# Side-chain changes in a minibinder against a bacterial aminotransferase

The target is a putative N-acetyl-LL-diaminopimelate aminotransferase from bacteria.

Target sequence: MHQMMAAFKQRRDMFVAGLNEIPGISCRMPRGAFYAFANIRGTGMDSRACADFFLEQAGVACLSGASFGAAGEGFIRFSYANSLENLQEALERIRTALQKR

Starting minibinder sequence: SRREEIRRIYRELERIARGVRRSPGEVEEIGEEIADFILSVDVSVLGPQPRSIFEQFQKAVKVLRRNGASKRILFDMFAANALLLAAILKLLMQ

Backbone model:
Amino acid sequence: MHQMMAAFKQRRDMFVAGLNEIPGISCRMPRGAFYAFANIRGTGMDSRACADFFLEQAGVACLSGASFGAAGEGFIRFSYANSLENLQEALERIRTALQKR
Amino acid sequence: SRREEIRRIYRELERIARGVRRSPGEVEEIGEEIADFILSVDVSVLGPQPRSIFEQFQKAVKVLRRNGASKRILFDMFAANALLLAAILKLLMQ
Repeated sequence: MHQMMAAFKQRRDMFVAGLNEIPGISCRMPRGAFYAFANIRGTGMDSRACADFFLEQAGVACLSGASFGAAGEGFIRFSYANSLENLQEALERIRTALQKR
Repeated sequence: SRREEIRRIYRELERIARGVRRSPGEVEEIGEEIADFILSVDVSVLGPQPRSIFEQFQKAVKVLRRNGASKRILFDMFAANALLLAAILKLLMQ
């Protein structure tokens, strides 16, 4: 059913674009489904500190890229398998938390 | 023992994965079960990579519960990561 794939593509496109609008964060369009790997080096935090910060200050659960090996340092893995509304809220919370830092 | 804890974790992850396609009302009950399971894991039996991932999940459950997150949010967090967790445990059983 192509309706499911179109809705999933919409979520991906919105989430990646939103990440790229946040100062300190950049993100390539994922090739695979469900996960975006955001470069967070521009925040000044390593990936473990950044994952903790997003969880504690923005209420957004994510994984440090270092959990996938040394090459993953500097990145955060986000799942975008969620509603558009929840993804938009997550982006707003992340941006606000980083502004207050 | 370490082997016994790893087998228990594997069986619980398989059980939860089979239940992920349940109705919305069942999703709320499953969300709390998943949260309790994640917190129950003895991470000291895991190698560094799976330990780091489980510790991040344990922290996430604690923060989300403290902030009053719905059971649906807890379920969505785990469902989004179930395949990753299963893959990690398969490596541990080798």

All structures and outcomes here are computed predictions, not measurements.

## Trial 1: Glu29 to Arg, Ala80 to Ser

Changing binder Glu29 to Arg and Ala80 to Ser leaves predicted affinity about the same. Position 29 has no stable target contact in either form. Ala80 makes a backbone hydrogen bond to target Tyr35, whereas serine only grazes that area, so this bond appears dispensable. The starting design remains the reference, the best design so far, on which each trial builds.

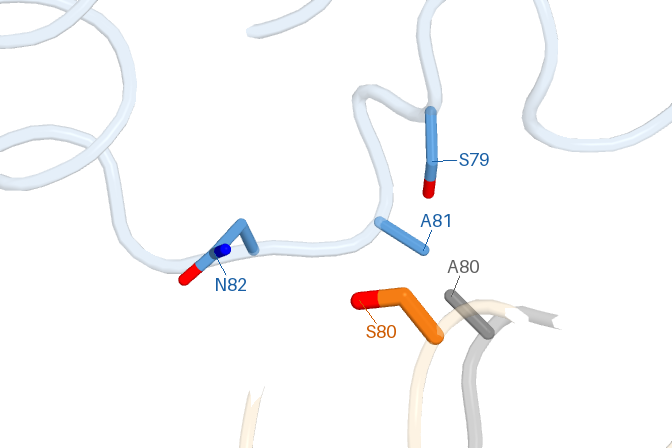
Binder Ala80 to Ser, with the old side chain gray, the new one orange, and target Ser79, Ala81 and Asn82 blue. Here and below, any dashes link polar atoms that lie close in one sampled model; the text follows the consensus of the predictions, so the two can differ.

## Trial 2: Arg3 to Lys, Asn67 to Arg

With Arg3 to Lys and Asn67 to Arg, the binder is predicted to bind better. Neither original residue holds a target contact, nor does Lys3. Arg67, on helix 3, hydrogen-bonds to the backbone of target Glu56 and rests against target Gly59, despite the like charge of target Arg93 nearby. Binder Gln56 also gains contact with target Arg48. Arginine's reach plausibly explains the gain, though neither change is tested alone. Both enter the reference.

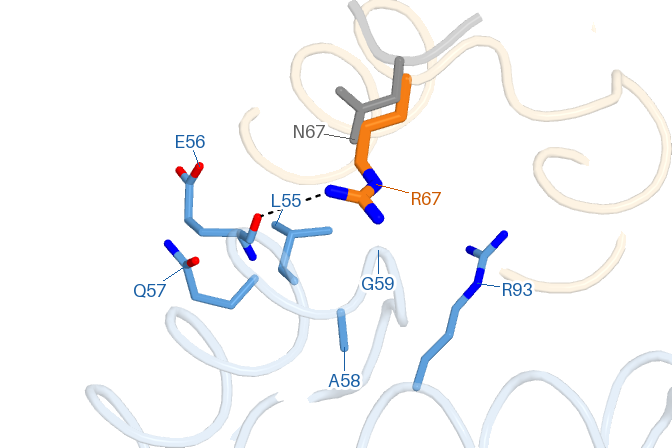
Binder Asn67 to Arg, with target Glu56, Gly59 and Arg93.

## Trial 3: Ile53 to Leu

Changing binder Ile53 to Leu is computed to be strongly unfavorable. Isoleucine lies against target Ser67, while the leucine variant cannot be placed reliably on the target. The two side chains are equal in size, which suggests that the position of the branch matters. Ile53 stays.

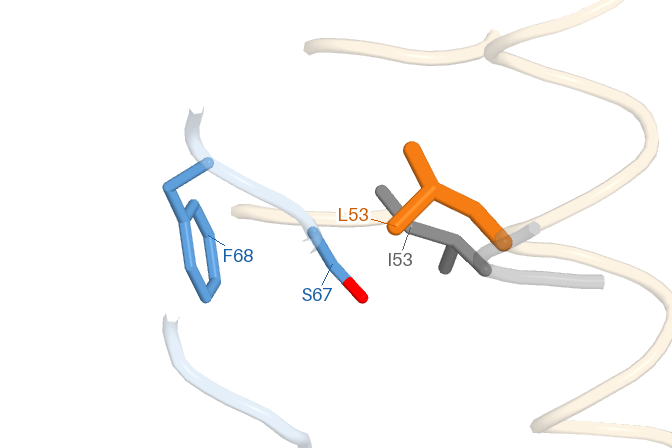
Binder Ile53 to Leu, with target Ser67 and Phe68.

## Trial 4: Gln56 to Leu

The binder ranks far lower with Gln56 to Leu. Glutamine contacts target Arg48 and Leu63, and hydrogen-bonds to target Ser67 and the Ser64 backbone. Leucine's side chain can form neither bond, a likely reason why no dependable complex is predicted. The change is dropped.

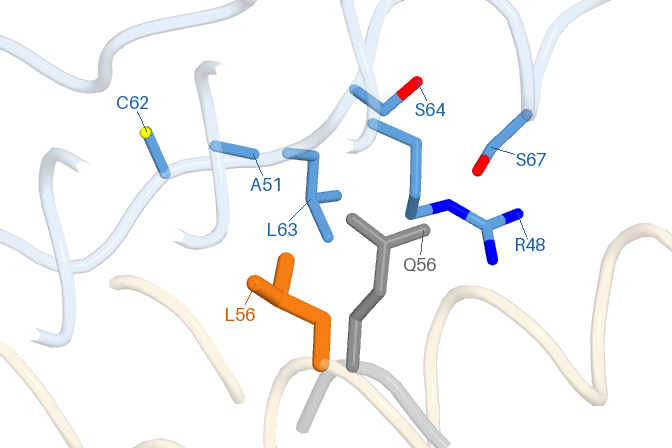
Binder Gln56 to Leu, overlaid on the reference pose, with target Arg48, Leu63, Ser64 and Ser67.

## Trial 5: Phe57 to Leu, Leu64 to Met

Together, binder Phe57 to Leu and Leu64 to Met are computed to be roughly neutral. Position 57 loses its contact with target Leu63, and position 64 keeps target Gly59 but loses Leu55. These hydrophobic contacts seem to allow some variation. The reference is unchanged.

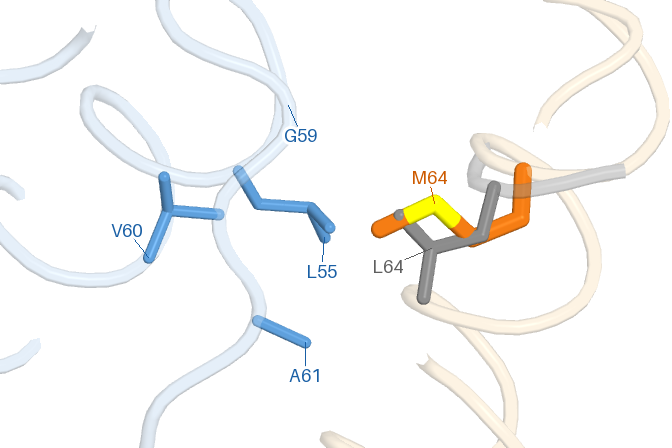
Binder Leu64 to Met, with target Leu55, Gly59, Val60 and Ala61.

## Trial 6: Lys59 to Tyr

Predicted affinity is much lower after changing binder Lys59 to Tyr. Lysine lies along target Leu55 and forms salt bridges with target Asp52 and Glu56. The variant's placement is uncertain, probably because a neutral ring cannot pair with these acidic groups in the same way. Lysine is retained.

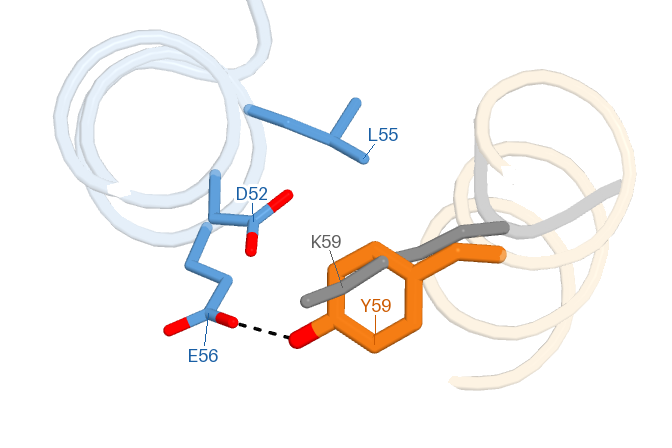
Binder Lys59 to Tyr, with target Asp52, Leu55 and Glu56.

## Trial 7: Val63 to Asn, Asp76 to Gln

A binder carrying Val63 to Asn and Asp76 to Gln ranks far lower and is set aside. In the reference, Val63 sits against target Leu55 and Glu56, while Asp76 only brushes target Ala81 and Asn82. The variant has no reliable binding geometry. A polar amide may suit the leucine surface poorly, but either change could be responsible.

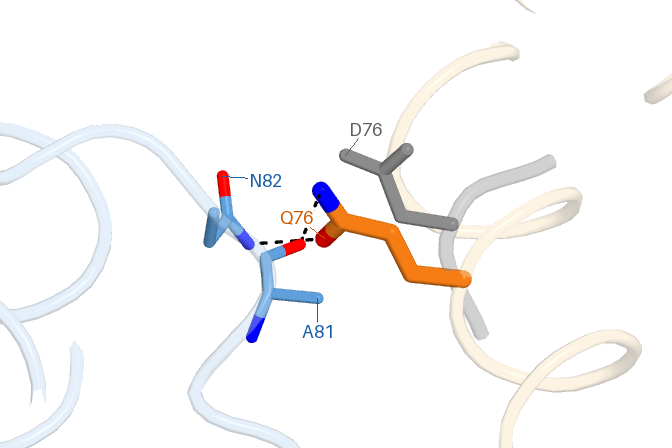
Binder Asp76 to Gln, with target Ala81 and Asn82.

## Trial 8: Val63 to Arg, Asn81 to Trp

Combining Val63 to Arg with Asn81 to Trp gives a binder predicted to bind much worse. Bulky residues replace both the valine against target Leu55 and the asparagine that hydrogen-bonds to target Arg77. Crowding or the loss of that bond could explain why no clear pose emerges. Neither change is kept.

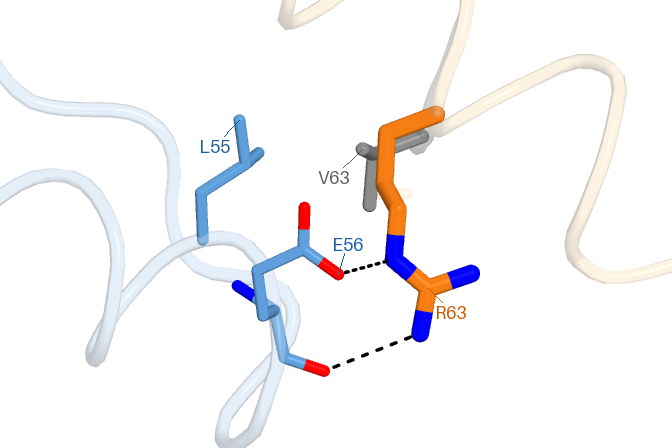
Binder Val63 to Arg, with target Leu55 and Glu56.

## Trial 9: Lys59 to Arg, Leu84 to Glu

The binder changes Lys59 to Arg and Leu84 to Glu are computed to be unfavorable. Arginine keeps the contact with target Leu55 and the salt bridge to Asp52, but loses the bridge to Glu56. Position 84 trades packing against target Phe68 for a salt bridge to target Arg77. Binder Gln56 and Leu64 also lose contact with target Arg48 and Gly59, respectively. The new charge pair apparently does not repay these losses, and the reference stands.

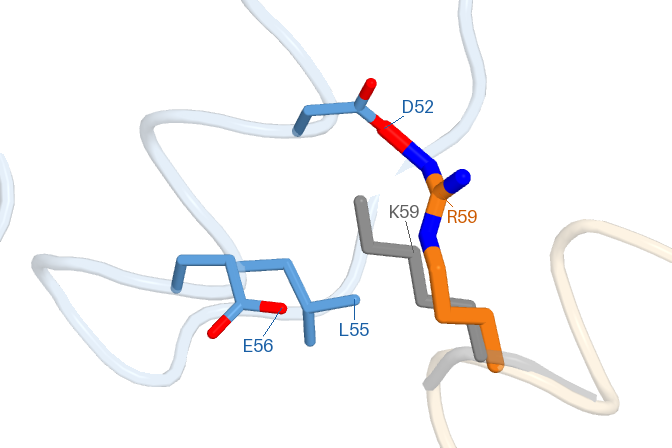
Binder Lys59 to Arg, with target Asp52, Leu55 and Glu56.

## Trial 10: Phe57 to Met, Arg67 to Val

With Phe57 to Met and Arg67 to Val, the binder ranks far lower. Phe57 touches target Leu63 and Arg67 bonds to the backbone of target Glu56, but the variant cannot be positioned with confidence. Since position 57 accepts leucine in trial 5, losing arginine's reach is the likelier cause, though unproven. Both changes are discarded.

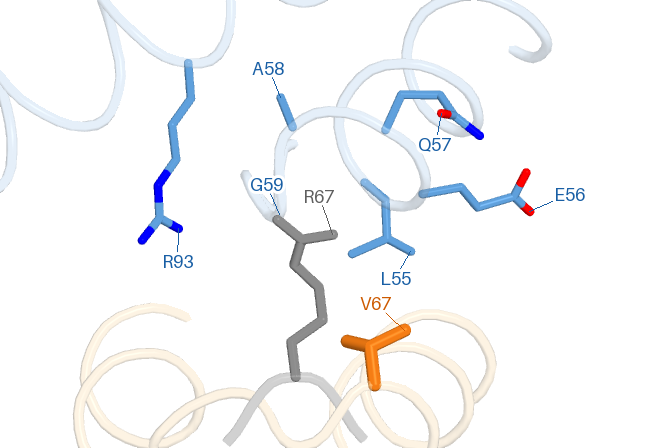
Binder Arg67 to Val, with target Glu56, Gly59 and Arg93.

## Trial 11: Arg8 to Ser, Val27 to Lys

Changing binder Arg8 to Ser and Val27 to Lys gives higher predicted affinity. These positions, on helices 1 and 2, make no lasting target contact before or after. Elsewhere, hydrogen bonds disappear between binder Gln49 and the target Ser67 backbone, and between binder Ala80 and target Tyr35. The contacts do not explain the gain. Both changes join the reference.

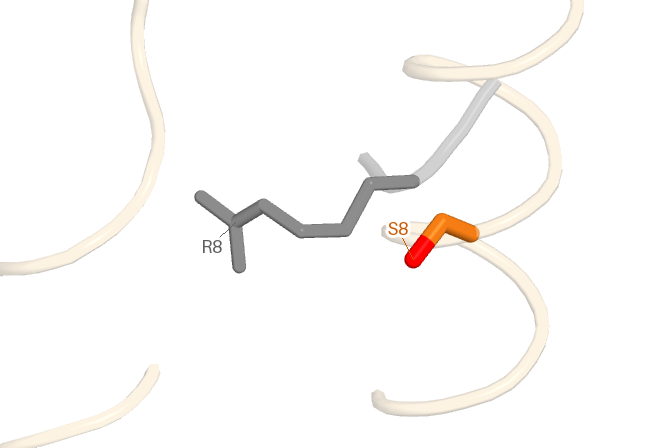
Binder Arg8 to Ser, with no target residue close enough to draw.

## Trial 12: Arg67 to Tyr, Asp76 to Lys

Binder Arg67 to Tyr with Asp76 to Lys is computed to be highly unfavorable. The pair removes the arginine that bonds to the target Glu56 backbone and reverses a charge at the edge of target Asn82 and Asn86. Either could account for the lack of a trustworthy pose, and neither is carried forward.

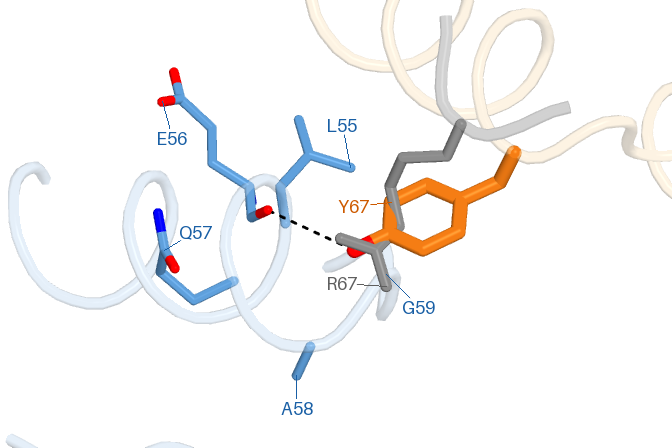
Binder Arg67 to Tyr, with target Leu55, Glu56 and Gly59.

## Trial 13: Leu89 to Met

After the single change Leu89 to Met, the binder is predicted to bind far better. Neither side chain at this helix 4 position has a stable target contact, so the contacts offer no explanation. An effect on the binder's own packing is conceivable. Met89 becomes part of the reference.

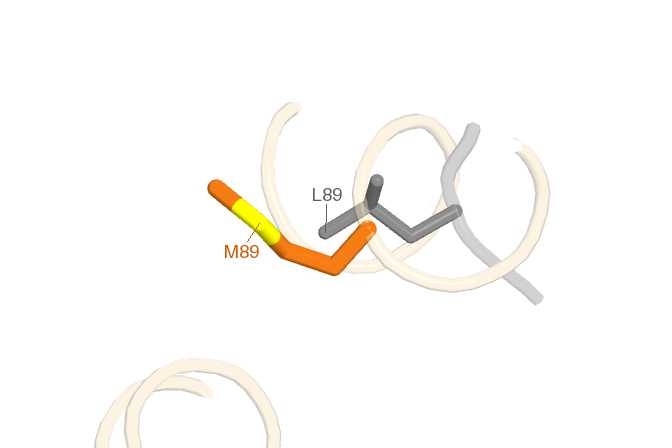
Binder Leu89 to Met, with the old binder overlaid on the new pose and no target residue close enough to draw.

## Trial 14: Ser52 to Arg, Ala60 to Leu

Predicted affinity is far lower with binder Ser52 to Arg and Ala60 to Leu. Serine's hydrogen bond to target Ser67 gives way to an arginine against the positively charged target Arg48. Leu60 keeps target Leu55 and adds Ala61. Binder Val63 loses target Glu56, while binder Ala80 regains its bond to target Tyr35. Repulsion and crowding may both contribute, and the pair is dropped.

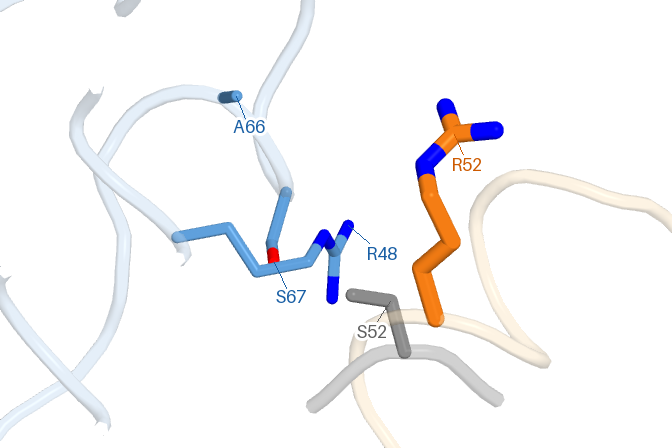
Binder Ser52 to Arg, with target Arg48, Ala66 and Ser67.

## Trial 15: Ala80 to Asp

Ala80 to Asp makes the binder rank much lower. In the current reference, Ala80 has a backbone hydrogen bond to target Ser79. Aspartate only skims target Ser79 and Ala81, and binder Ile53 loses target Phe68. Given that serine is tolerated in trial 1, the cost may come from a larger, charged group with no partner. Ala80 stays.

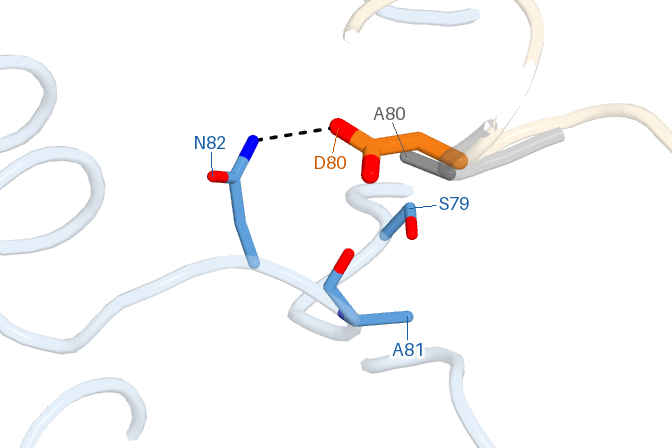
Binder Ala80 to Asp, with target Ser79, Ala81 and Asn82.

## Trial 16: Gln56 to Leu, Lys59 to Tyr

The binder with both Gln56 to Leu and Lys59 to Tyr is predicted to bind far worse. As with each change alone, its placement is unreliable. The intervening gains apparently cannot replace the hydrogen bonds to target Ser64 and Ser67 and the salt bridges to target Asp52 and Glu56. The reference holds.

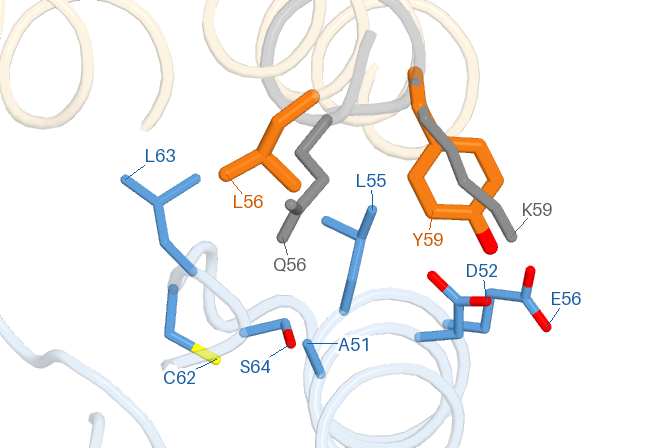
Binder Gln56 to Leu and Lys59 to Tyr, overlaid on the reference pose, with target Asp52, Glu56, Leu63 and Ser64.

## Trial 17: Ala60 to Val

Changing binder Ala60 to Val is computed to be unfavorable. Valine keeps alanine's contact with target Leu55 and reaches target Ala61, but binder Met77 loses Ala61 and binder Lys59 no longer packs against target Asp52. Added bulk seems to displace its neighbors, consistent with leucine in trial 14. Alanine remains.

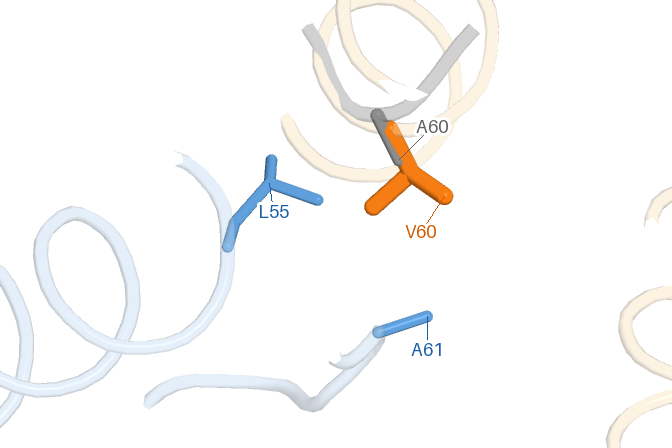
Binder Ala60 to Val, with target Leu55 and Ala61.

## Trial 18: Gln49 to Met, Leu84 to Phe

With Gln49 to Met and Leu84 to Phe, the binder's predicted affinity is much lower. Position 49 touches the target only lightly either way. Phe84 turns leucine's glancing contacts with target Phe68 and Arg77 into firmer packing, yet binder Ile53 loses Phe68 and binder Lys59 loses its packing against target Asp52. The ring may shift the interface, though its effect is not isolated. Neither change is adopted.

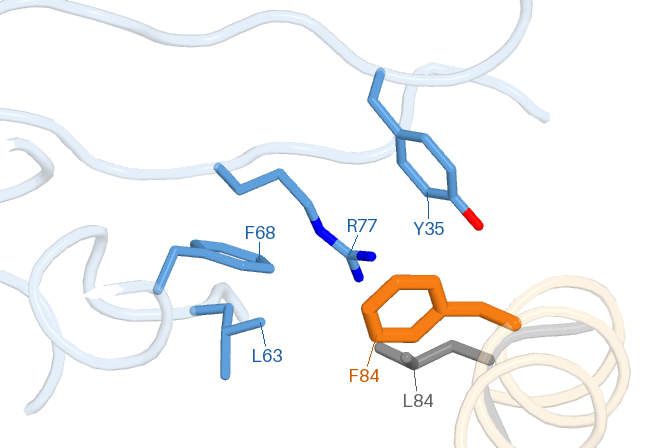
Binder Leu84 to Phe, with target Tyr35, Leu63, Phe68 and Arg77.

## Trial 19: Lys59 to Leu

The binder ranks far lower with Lys59 to Leu. Leucine preserves contact with target Leu55 but forms no salt bridge to target Asp52 or Glu56. Binder Ile53 also loses target Phe68, although binder Ala80 recovers its bond to target Tyr35. Hydrophobic contact alone seems insufficient here, and Lys59 stays.

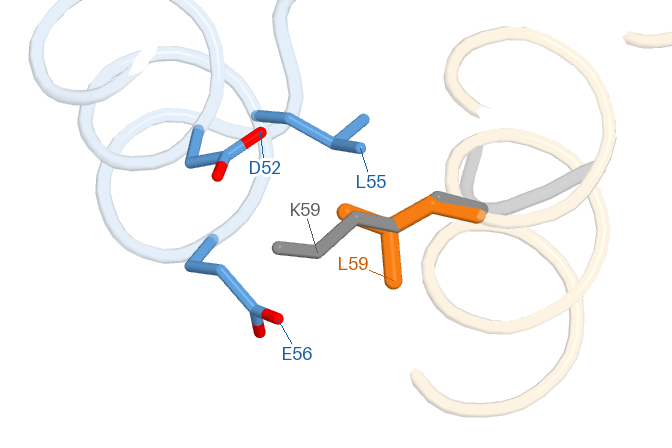
Binder Lys59 to Leu, with target Asp52, Leu55 and Glu56.

## What the target wants from a binder

The best design comes from trial 13 and is predicted to bind far better than the start. It carries Arg3 to Lys, Arg8 to Ser, Val27 to Lys, Asn67 to Arg and Leu89 to Met.

Final sequence: SRKEEIRSIYRELERIARGVRRSPGEKEEIGEEIADFILSVDVSVLGPQPRSIFEQFQKAVKVLRRRGASKRILFDMFAANALLLAAIMKLLMQ

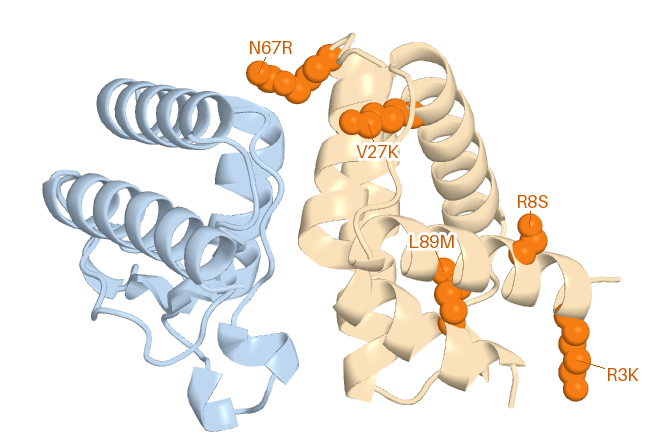
The final complex, with the target pale blue, the binder pale orange and side chains that differ from the start as orange spheres.

Binder helix 3 carries most of this confidently predicted interface. Single changes show that the predictions favor a beta-branched isoleucine at 53 against target Ser67 and Phe68, a hydrogen-bonding glutamine at 56, a lysine at 59 bridging target Asp52 and Glu56, and a small alanine at 60 against target Leu55. Paired changes suggest, less firmly, a small hydrogen-bonding residue at 52, a compact hydrophobic one at 63, and an arginine at 67 that reaches the target backbone. Positions 57 and 64 allow some hydrophobic variation.

On binder helix 4, the predictions favor a small, uncharged residue at 80. Binder Asp76 and Asn81 hydrogen-bond to target Asn86 and Arg77, respectively, and binder Met77 rests on target Ala61.

The predictions disfavor removing the polar partners at binder positions 56 and 59, enlarging 60, placing an acid at 80, and possibly bringing positive charge near target Arg48. An added contact can come at the expense of existing ones, while positions outside the interface, such as binder 89, can raise predicted affinity considerably.